Shaping a nanobody against a DUF3768 domain

How does a binder grip a surface where greasy and charged side chains lie side by side? That is the problem posed by this site on a DUF3768 domain-containing protein from Sphingomonadales. Its strands offer backbone hydrogen bonds and a methionine, with arginines close by, while its helices mix leucine, isoleucine and valine with glutamate and glutamine. The structures and binding effects described here are predicted by a model, and none is an experimental finding.

The target sequence is MTIPAIERIARLNDRCRQGLDPNARIMVTRNCLARLTGDDVGIAEVLAQAELLAAVRRYAFKPGDGPERDFGGFDLKGERIFFKIDYYDLALEFGSDDPSDASITRRVLTVMLAEDY

The starting nanobody is QVQLQESGGGLVQPGGSLRLSCAASGFTFGDYEMYWVRQAPEKGLEWVSTISKDGSKTYYKDSVKGRFTVSRDNAKNTLYLQMNSLKPEDAAQYYCAKPEYYPDYVEFYGWSRGQGTQVTVSS

Numbering is sequential along each chain, with no antibody scheme. Each step mutates the best design so far, called the parent, and mutations carry forward only when the result replaces it.

Does Y102W/E107W favour binding or disfavour it? In the binder's CDR3 loop, Tyr102 hydrogen-bonds to target Arg25, Glu107 forms a salt bridge with it, and both lie against target Met27. The pair strongly disfavours predicted binding. No reliable complex emerges, so lost polar bonds and crowding by two indoles are only possible explanations.

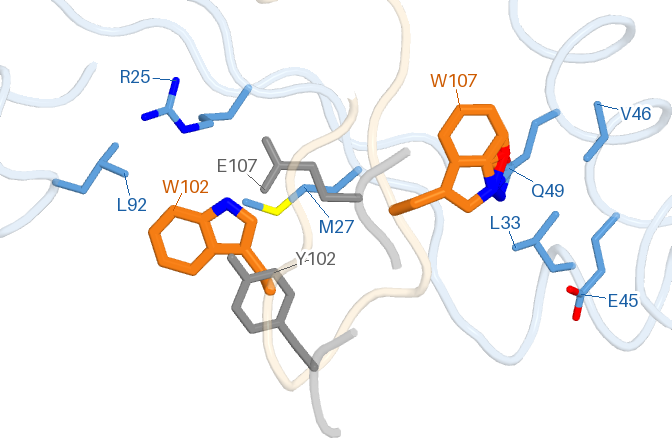
Y102W/E107W near target Arg25 and Met27, with old side chains gray, new ones orange and target residues blue. These views use one predicted model apiece and draw its polar contacts as dashes; the description keeps to bonds found in a majority of the models.

Is Y35N/E107I likely to hurt the interaction? Tyr35 in CDR1 rests on target Val46, and Glu107 pairs with target Arg25. Yes, it is predicted to hurt. The model cannot place this binder with confidence, and either the missing ring or the missing charge could be responsible.

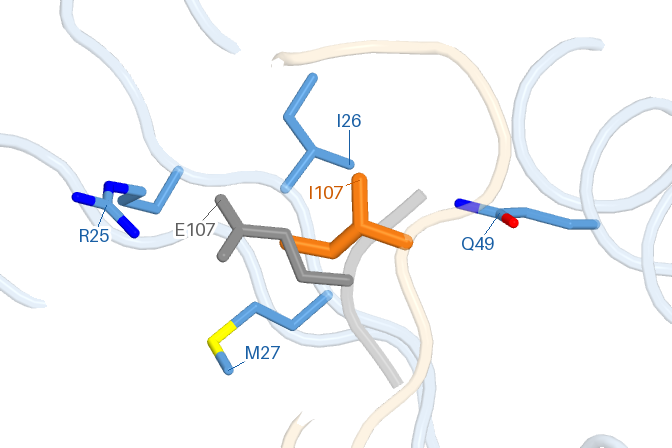
E107I beside target Arg25, Ile26 and Met27.

Is W111K positive, negative or null for affinity? Trp111 in CDR3 leans against target Arg25. Positive, the model predicts, and this design becomes the parent. Lys111 still lies against Arg25, bringing two positive charges close together, so the contacts do not explain the gain.

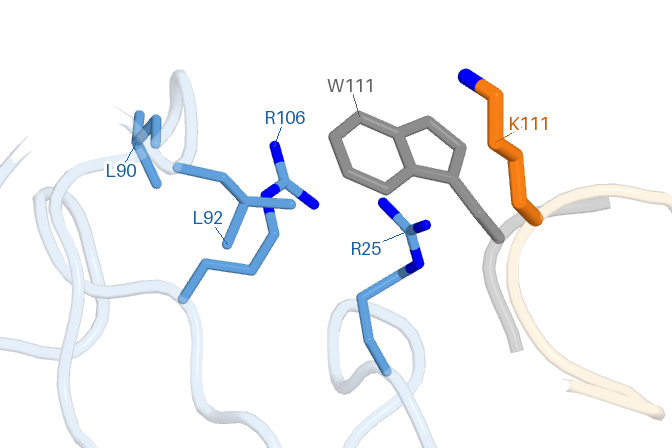
W111K with target Arg25, Leu90, Leu92 and Arg106.

Is binding increased, decreased or unchanged by G30S/E33N? Neither CDR1 residue has a lasting contact with the target. About unchanged, by prediction. Ser30 makes no steady contact either, and Asn33 only grazes target Gly42, probably too little to matter.

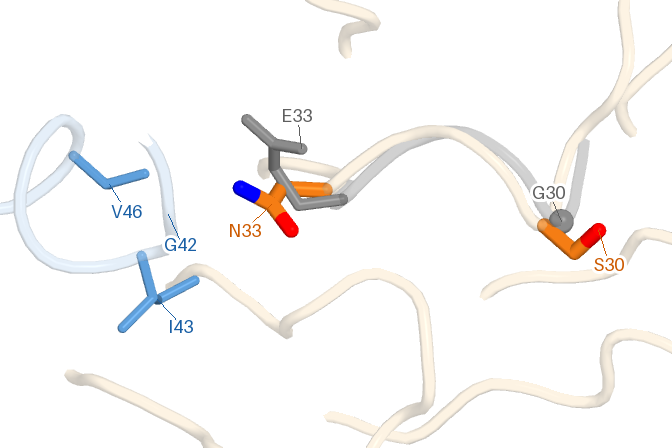
G30S/E33N with target Gly42, Ile43 and Val46.

Does E33N alone leave binding unchanged? It removes a charge that has no steady partner on the target. Yes, computed binding stays about the same, and the parent keeps Glu33. The asparagine just brushes target Gly42 and Ile43, suggesting a position on the rim of the interface.

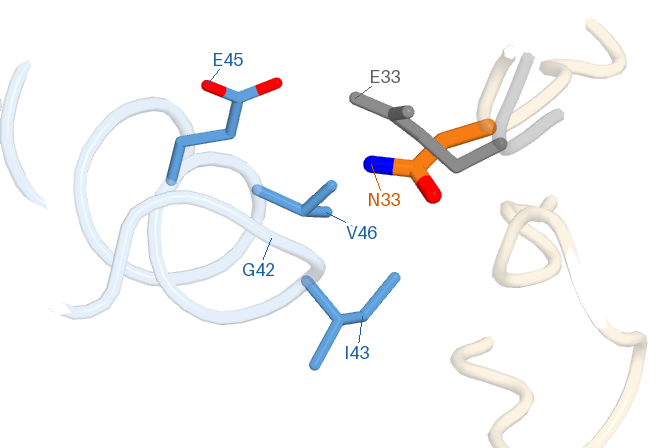
E33N near target Gly42 and Ile43.

Does F108A work for binding or against it? The parent's Phe108, in CDR3, sits against Leu33 and Gln49 in the target's helices. Against it, in the model. Ala108 instead touches target Ile26 and bonds to its backbone, while binder Tyr109 gains contacts with target Gln49 and Ala50. These apparently cannot make up for replacing a large side chain with a methyl group.

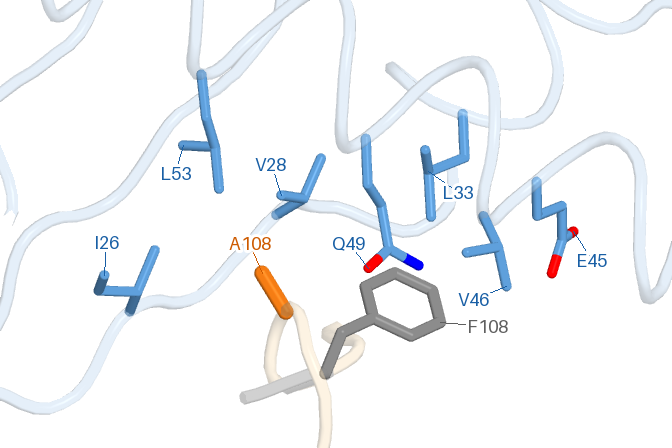
F108A among target Ile26, Leu33 and Gln49.

Would Y105F harm the interaction? Tyr105 in CDR3 covers target Met27 and Thr29, and the mutation removes only its hydroxyl. No, the predicted interaction stays much the same. Phe105 keeps both contacts and also reaches target Val28 and Thr110, so the hydroxyl seems dispensable.

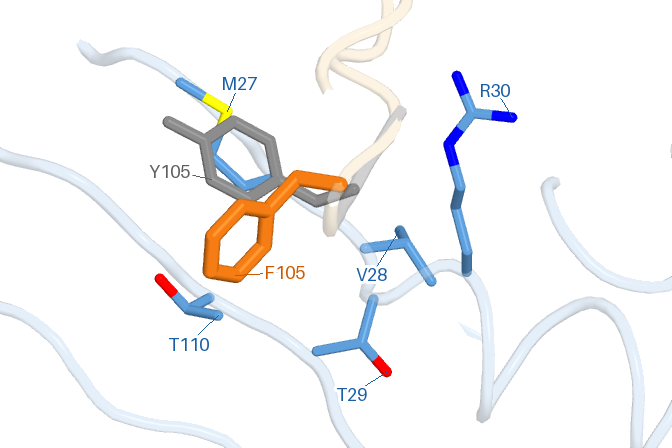
Y105F with target Met27, Val28, Thr29 and Thr110.

How does E107F rate for affinity: positive, negative or null? Glu107 lies along target Met27 and Arg25, offsetting the arginine's charge. Strongly negative, by prediction, with no dependable bound arrangement. This single mutation isolates position 107, and the likely reason is that a phenyl ring cannot replace the salt bridge. That also fits the tryptophan and isoleucine variants.

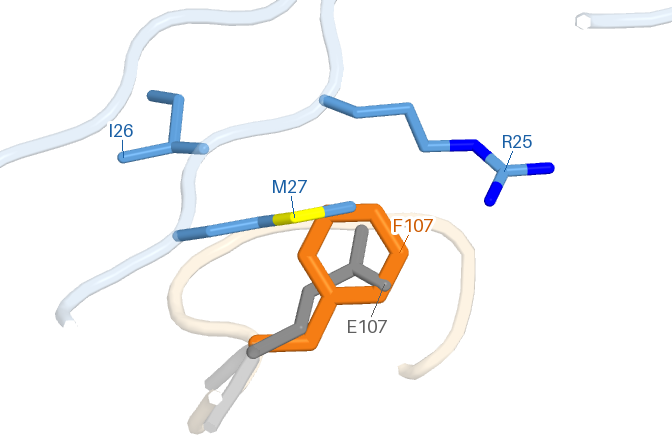
E107F beside target Arg25, Ile26 and Met27.

Does Y105W/F108I raise binding, lower it or leave it alone? Tyr105 meets target Met27 and Thr29, and Phe108 meets target Leu33 and Gln49. Modelled binding is about level. Trp105 adds target Val28 and Thr110. Ile108 gives up Leu33 but touches target Ile26, Val28, Gln49 and Leu53, with a backbone bond to Ile26. Elsewhere, binder Glu42 gains a salt bridge to target Arg15. The new contacts may balance the loss of the ring at 108.

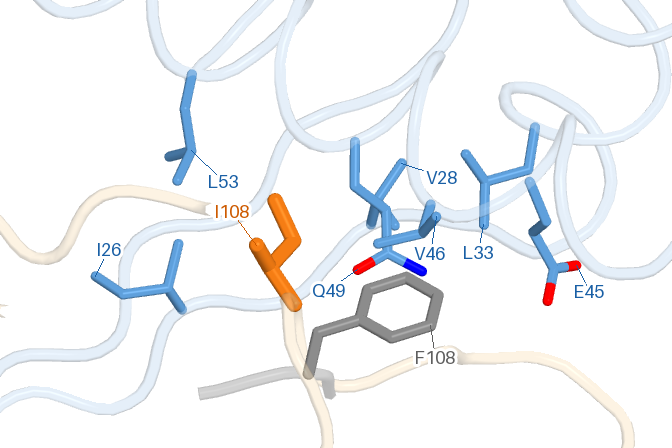
F108I among target Ile26, Val28, Gln49 and Leu53.

Is Y101W/Y102F favourable or unfavourable? In CDR3, Tyr101 rests on target Arg30, while Tyr102 touches target Met27 and bonds to Arg25 and, through its backbone, Arg30. Very unfavourable for predicted binding. Trp101 hardly reaches Arg30, and Phe102 retains only the backbone bond. Even swaps between aromatic residues can evidently loosen packing, though the blame cannot be divided between these two.

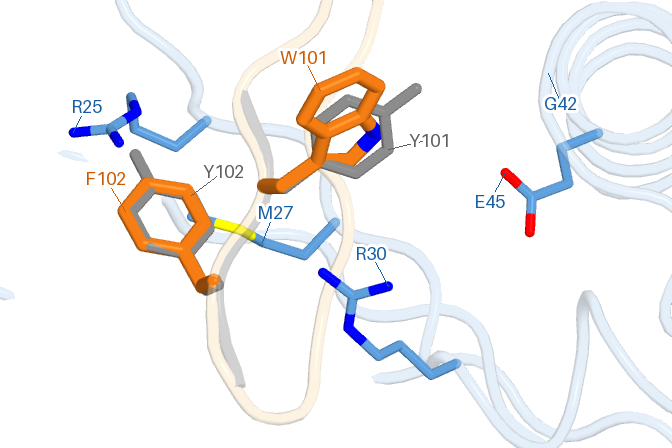
Y101W/Y102F with target Arg25, Met27 and Arg30.

Is F108N likely to weaken the interaction? It puts a small amide in place of the ring that contacts target Leu33 and Gln49. Yes, weaker binding is expected. Asn108 touches Gln49 and hydrogen-bonds to it but loses Leu33. As with alanine, the side chain may fill too little space.

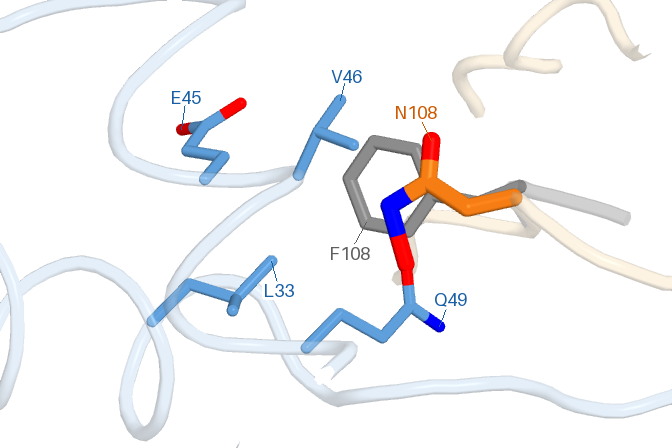
F108N near target Leu33 and Gln49.

Is Y59W/Y102M a plus, a minus or neither for affinity? Tyr59 in CDR2 lies on target Ile43, and Tyr102 engages target Arg25, Met27 and Arg30. A minus, the model says. Trp59 preserves the Ile43 contact, whereas Met102 holds only the backbone bond to Arg30. That points toward position 102 without isolating it.

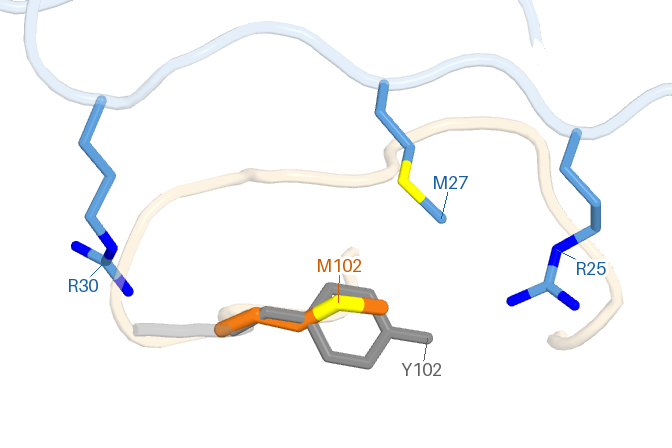
Y102M with target Arg25, Met27 and Arg30.

Does binding rise, fall or hold with P103E/K111Y? The backbone of Pro103 in CDR3 bonds to target Arg30, and Lys111 sits against target Arg25. Predicted binding falls. Glu103 and Tyr111 keep those contacts, but binder Tyr101 comes away from Arg30. That loss may contribute, as may the return of an aromatic ring to position 111.

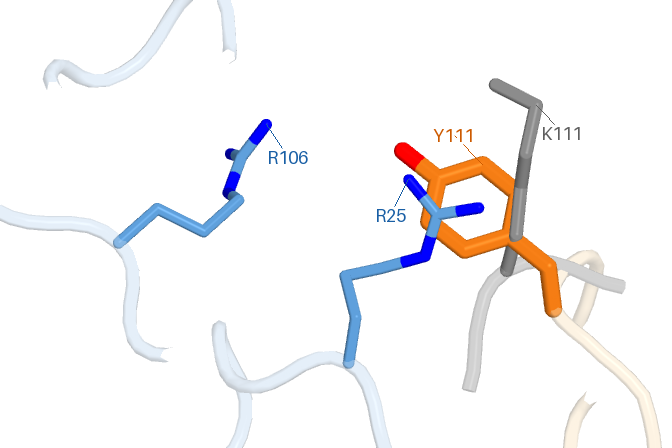
K111Y with target Arg25 and Arg106.

Does P103E/F108Y leave binding as it is? Pro103 offers its backbone to target Arg30, and Phe108 its ring to target Leu33 and Gln49. Yes, roughly so in the model. Glu103 maintains the backbone bond, and Tyr108 keeps both contacts while adding target Val28 and Val46. Both mutations seem tolerated, although opposing effects could cancel.

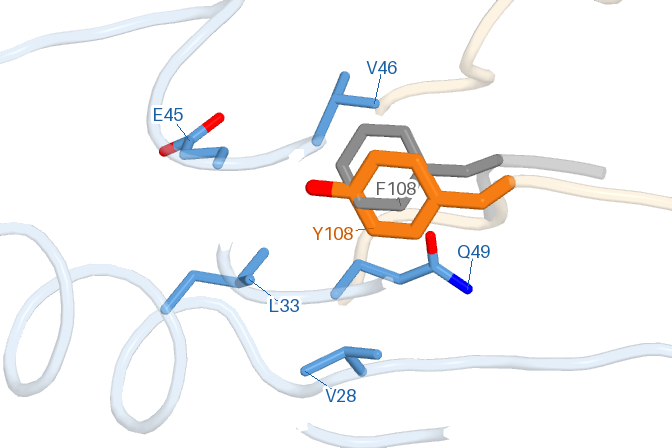
F108Y among target Val28, Leu33, Val46 and Gln49.

Does D104W/Y105M favour binding or disfavour it? Asp104 in CDR3 bonds backbone to backbone with target Arg30, and Tyr105 covers target Met27 and Thr29. Neither, the prediction suggests. Trp104 keeps the bond, which needs no particular side chain, and Met105 spans target Met27, Thr29 and Thr110. Nonpolar bulk appears to suffice at 105.

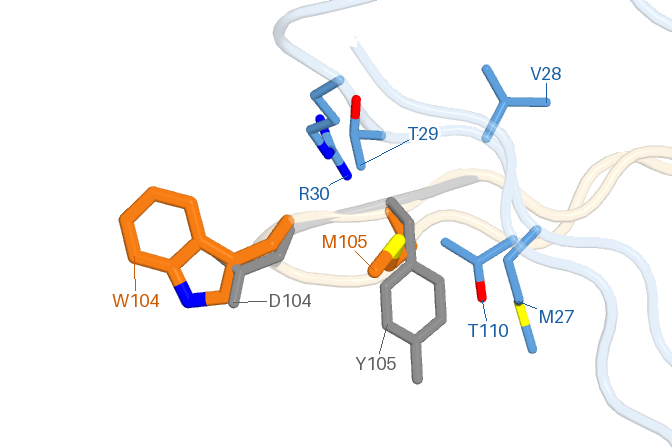
D104W/Y105M with target Met27, Thr29, Arg30 and Thr110.

Should Y102G/P103R be expected to hurt? Both old residues bond to target Arg30 through their backbones, and Tyr102 also contacts target Arg25 and Met27. Yes, computed binding drops. Gly102 keeps only its backbone bond, and Arg103 scarcely meets Arg30. Lost packing, a floppier loop and repulsion between arginines are all plausible causes.

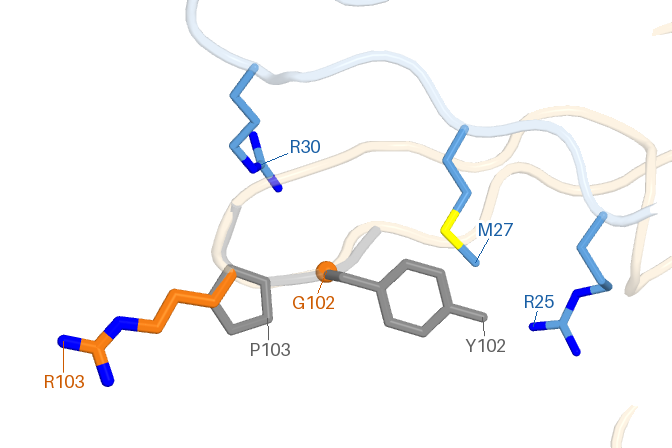
Y102G/P103R with target Arg25, Met27 and Arg30.

Is E33N/F108H positive, negative or null for affinity? Glu33 has no steady target contact, and Phe108 lies against target Leu33 and Gln49. Strongly positive, by prediction, and this design becomes the parent. His108 touches target Leu33, Glu45 and Gln49 and hydrogen-bonds to Gln49, while Asn33 merely skims target Gly42 and Ile43. In the binder's framework, Gln39, Lys43 and Gly44 gain contacts with target Pro22, Leu20 and Gly19, respectively. Binder Tyr102 loses its bond to Arg25.

Because E33N alone makes little difference, His108 is the likelier source of the gain, though the two may cooperate. Histidine seems to unite the ring packing of phenylalanine with the hydrogen bond of asparagine, a bond that tyrosine does not form here.

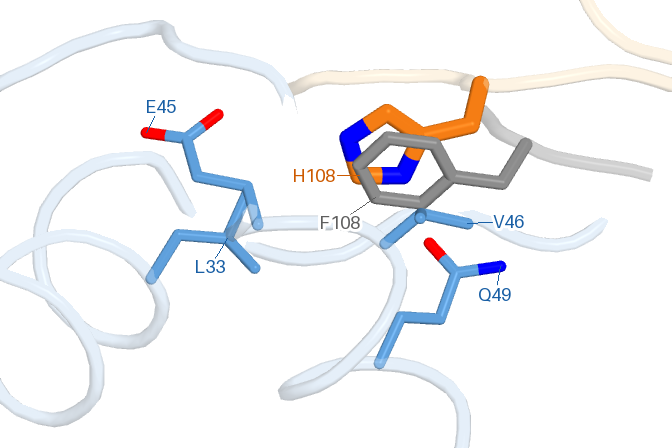
F108H among target Leu33, Glu45, Val46 and Gln49.

Is binding increased, decreased or unchanged by Y105F in this parent? Tyr105 now rests on target Met27, Thr29 and Thr110. Essentially unchanged in the model, so the tyrosine stays. Phe105 holds Met27 and Thr29 but not Thr110, and binder Ser52 picks up target Ile43. Again the hydroxyl seems to matter little.

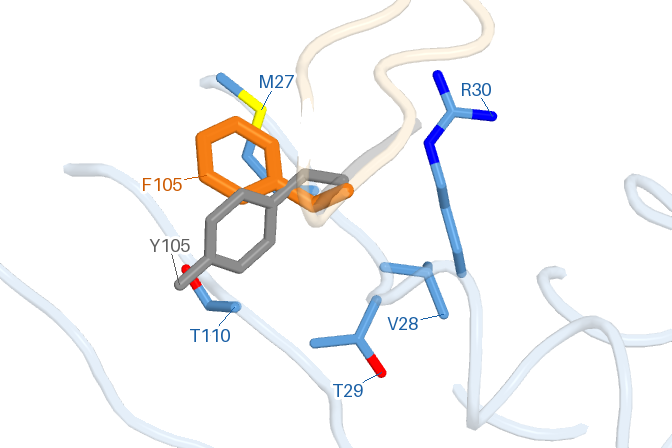
Y105F with target Met27, Thr29 and Thr110.

The best design overall carries E33N/F108H/W111K and is predicted to bind far better than the start, with a confidently modelled interface. Its sequence is QVQLQESGGGLVQPGGSLRLSCAASGFTFGDYNMYWVRQAPEKGLEWVSTISKDGSKTYYKDSVKGRFTVSRDNAKNTLYLQMNSLKPEDAAQYYCAKPEYYPDYVEHYGKSRGQGTQVTVSS

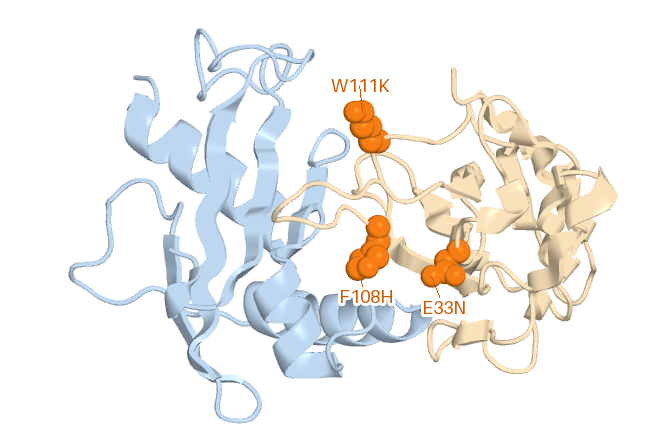
The whole complex, with the target pale blue, the binder pale orange and the E33N/F108H/W111K side chains as orange spheres.

What, then, does this target want from a binder? The predictions favour a CDR3 whose backbone bonds to target Val28 and Arg30, supported by binder Tyr35, Trp47, Thr50 and Tyr59 on the nonpolar helix face of target Ile43, Val46 and Leu47. Within the loop, they favour glutamate at 107 opposite target Arg25, tyrosines at 101 and 102 against target Arg30 and Met27, and histidine at 108, a polar ring able to touch target Leu33 while bonding to Gln49. Lysine is preferred to tryptophan at 111 for unclear reasons, and position 105 accepts several large, mostly nonpolar side chains.

The predictions argue against hydrophobic residues at 107 and small ones at 108. They also caution against replacing Tyr102, although it only ever changes alongside another residue. Its packing on Met27 may matter more than its bond to Arg25, which the best design does without.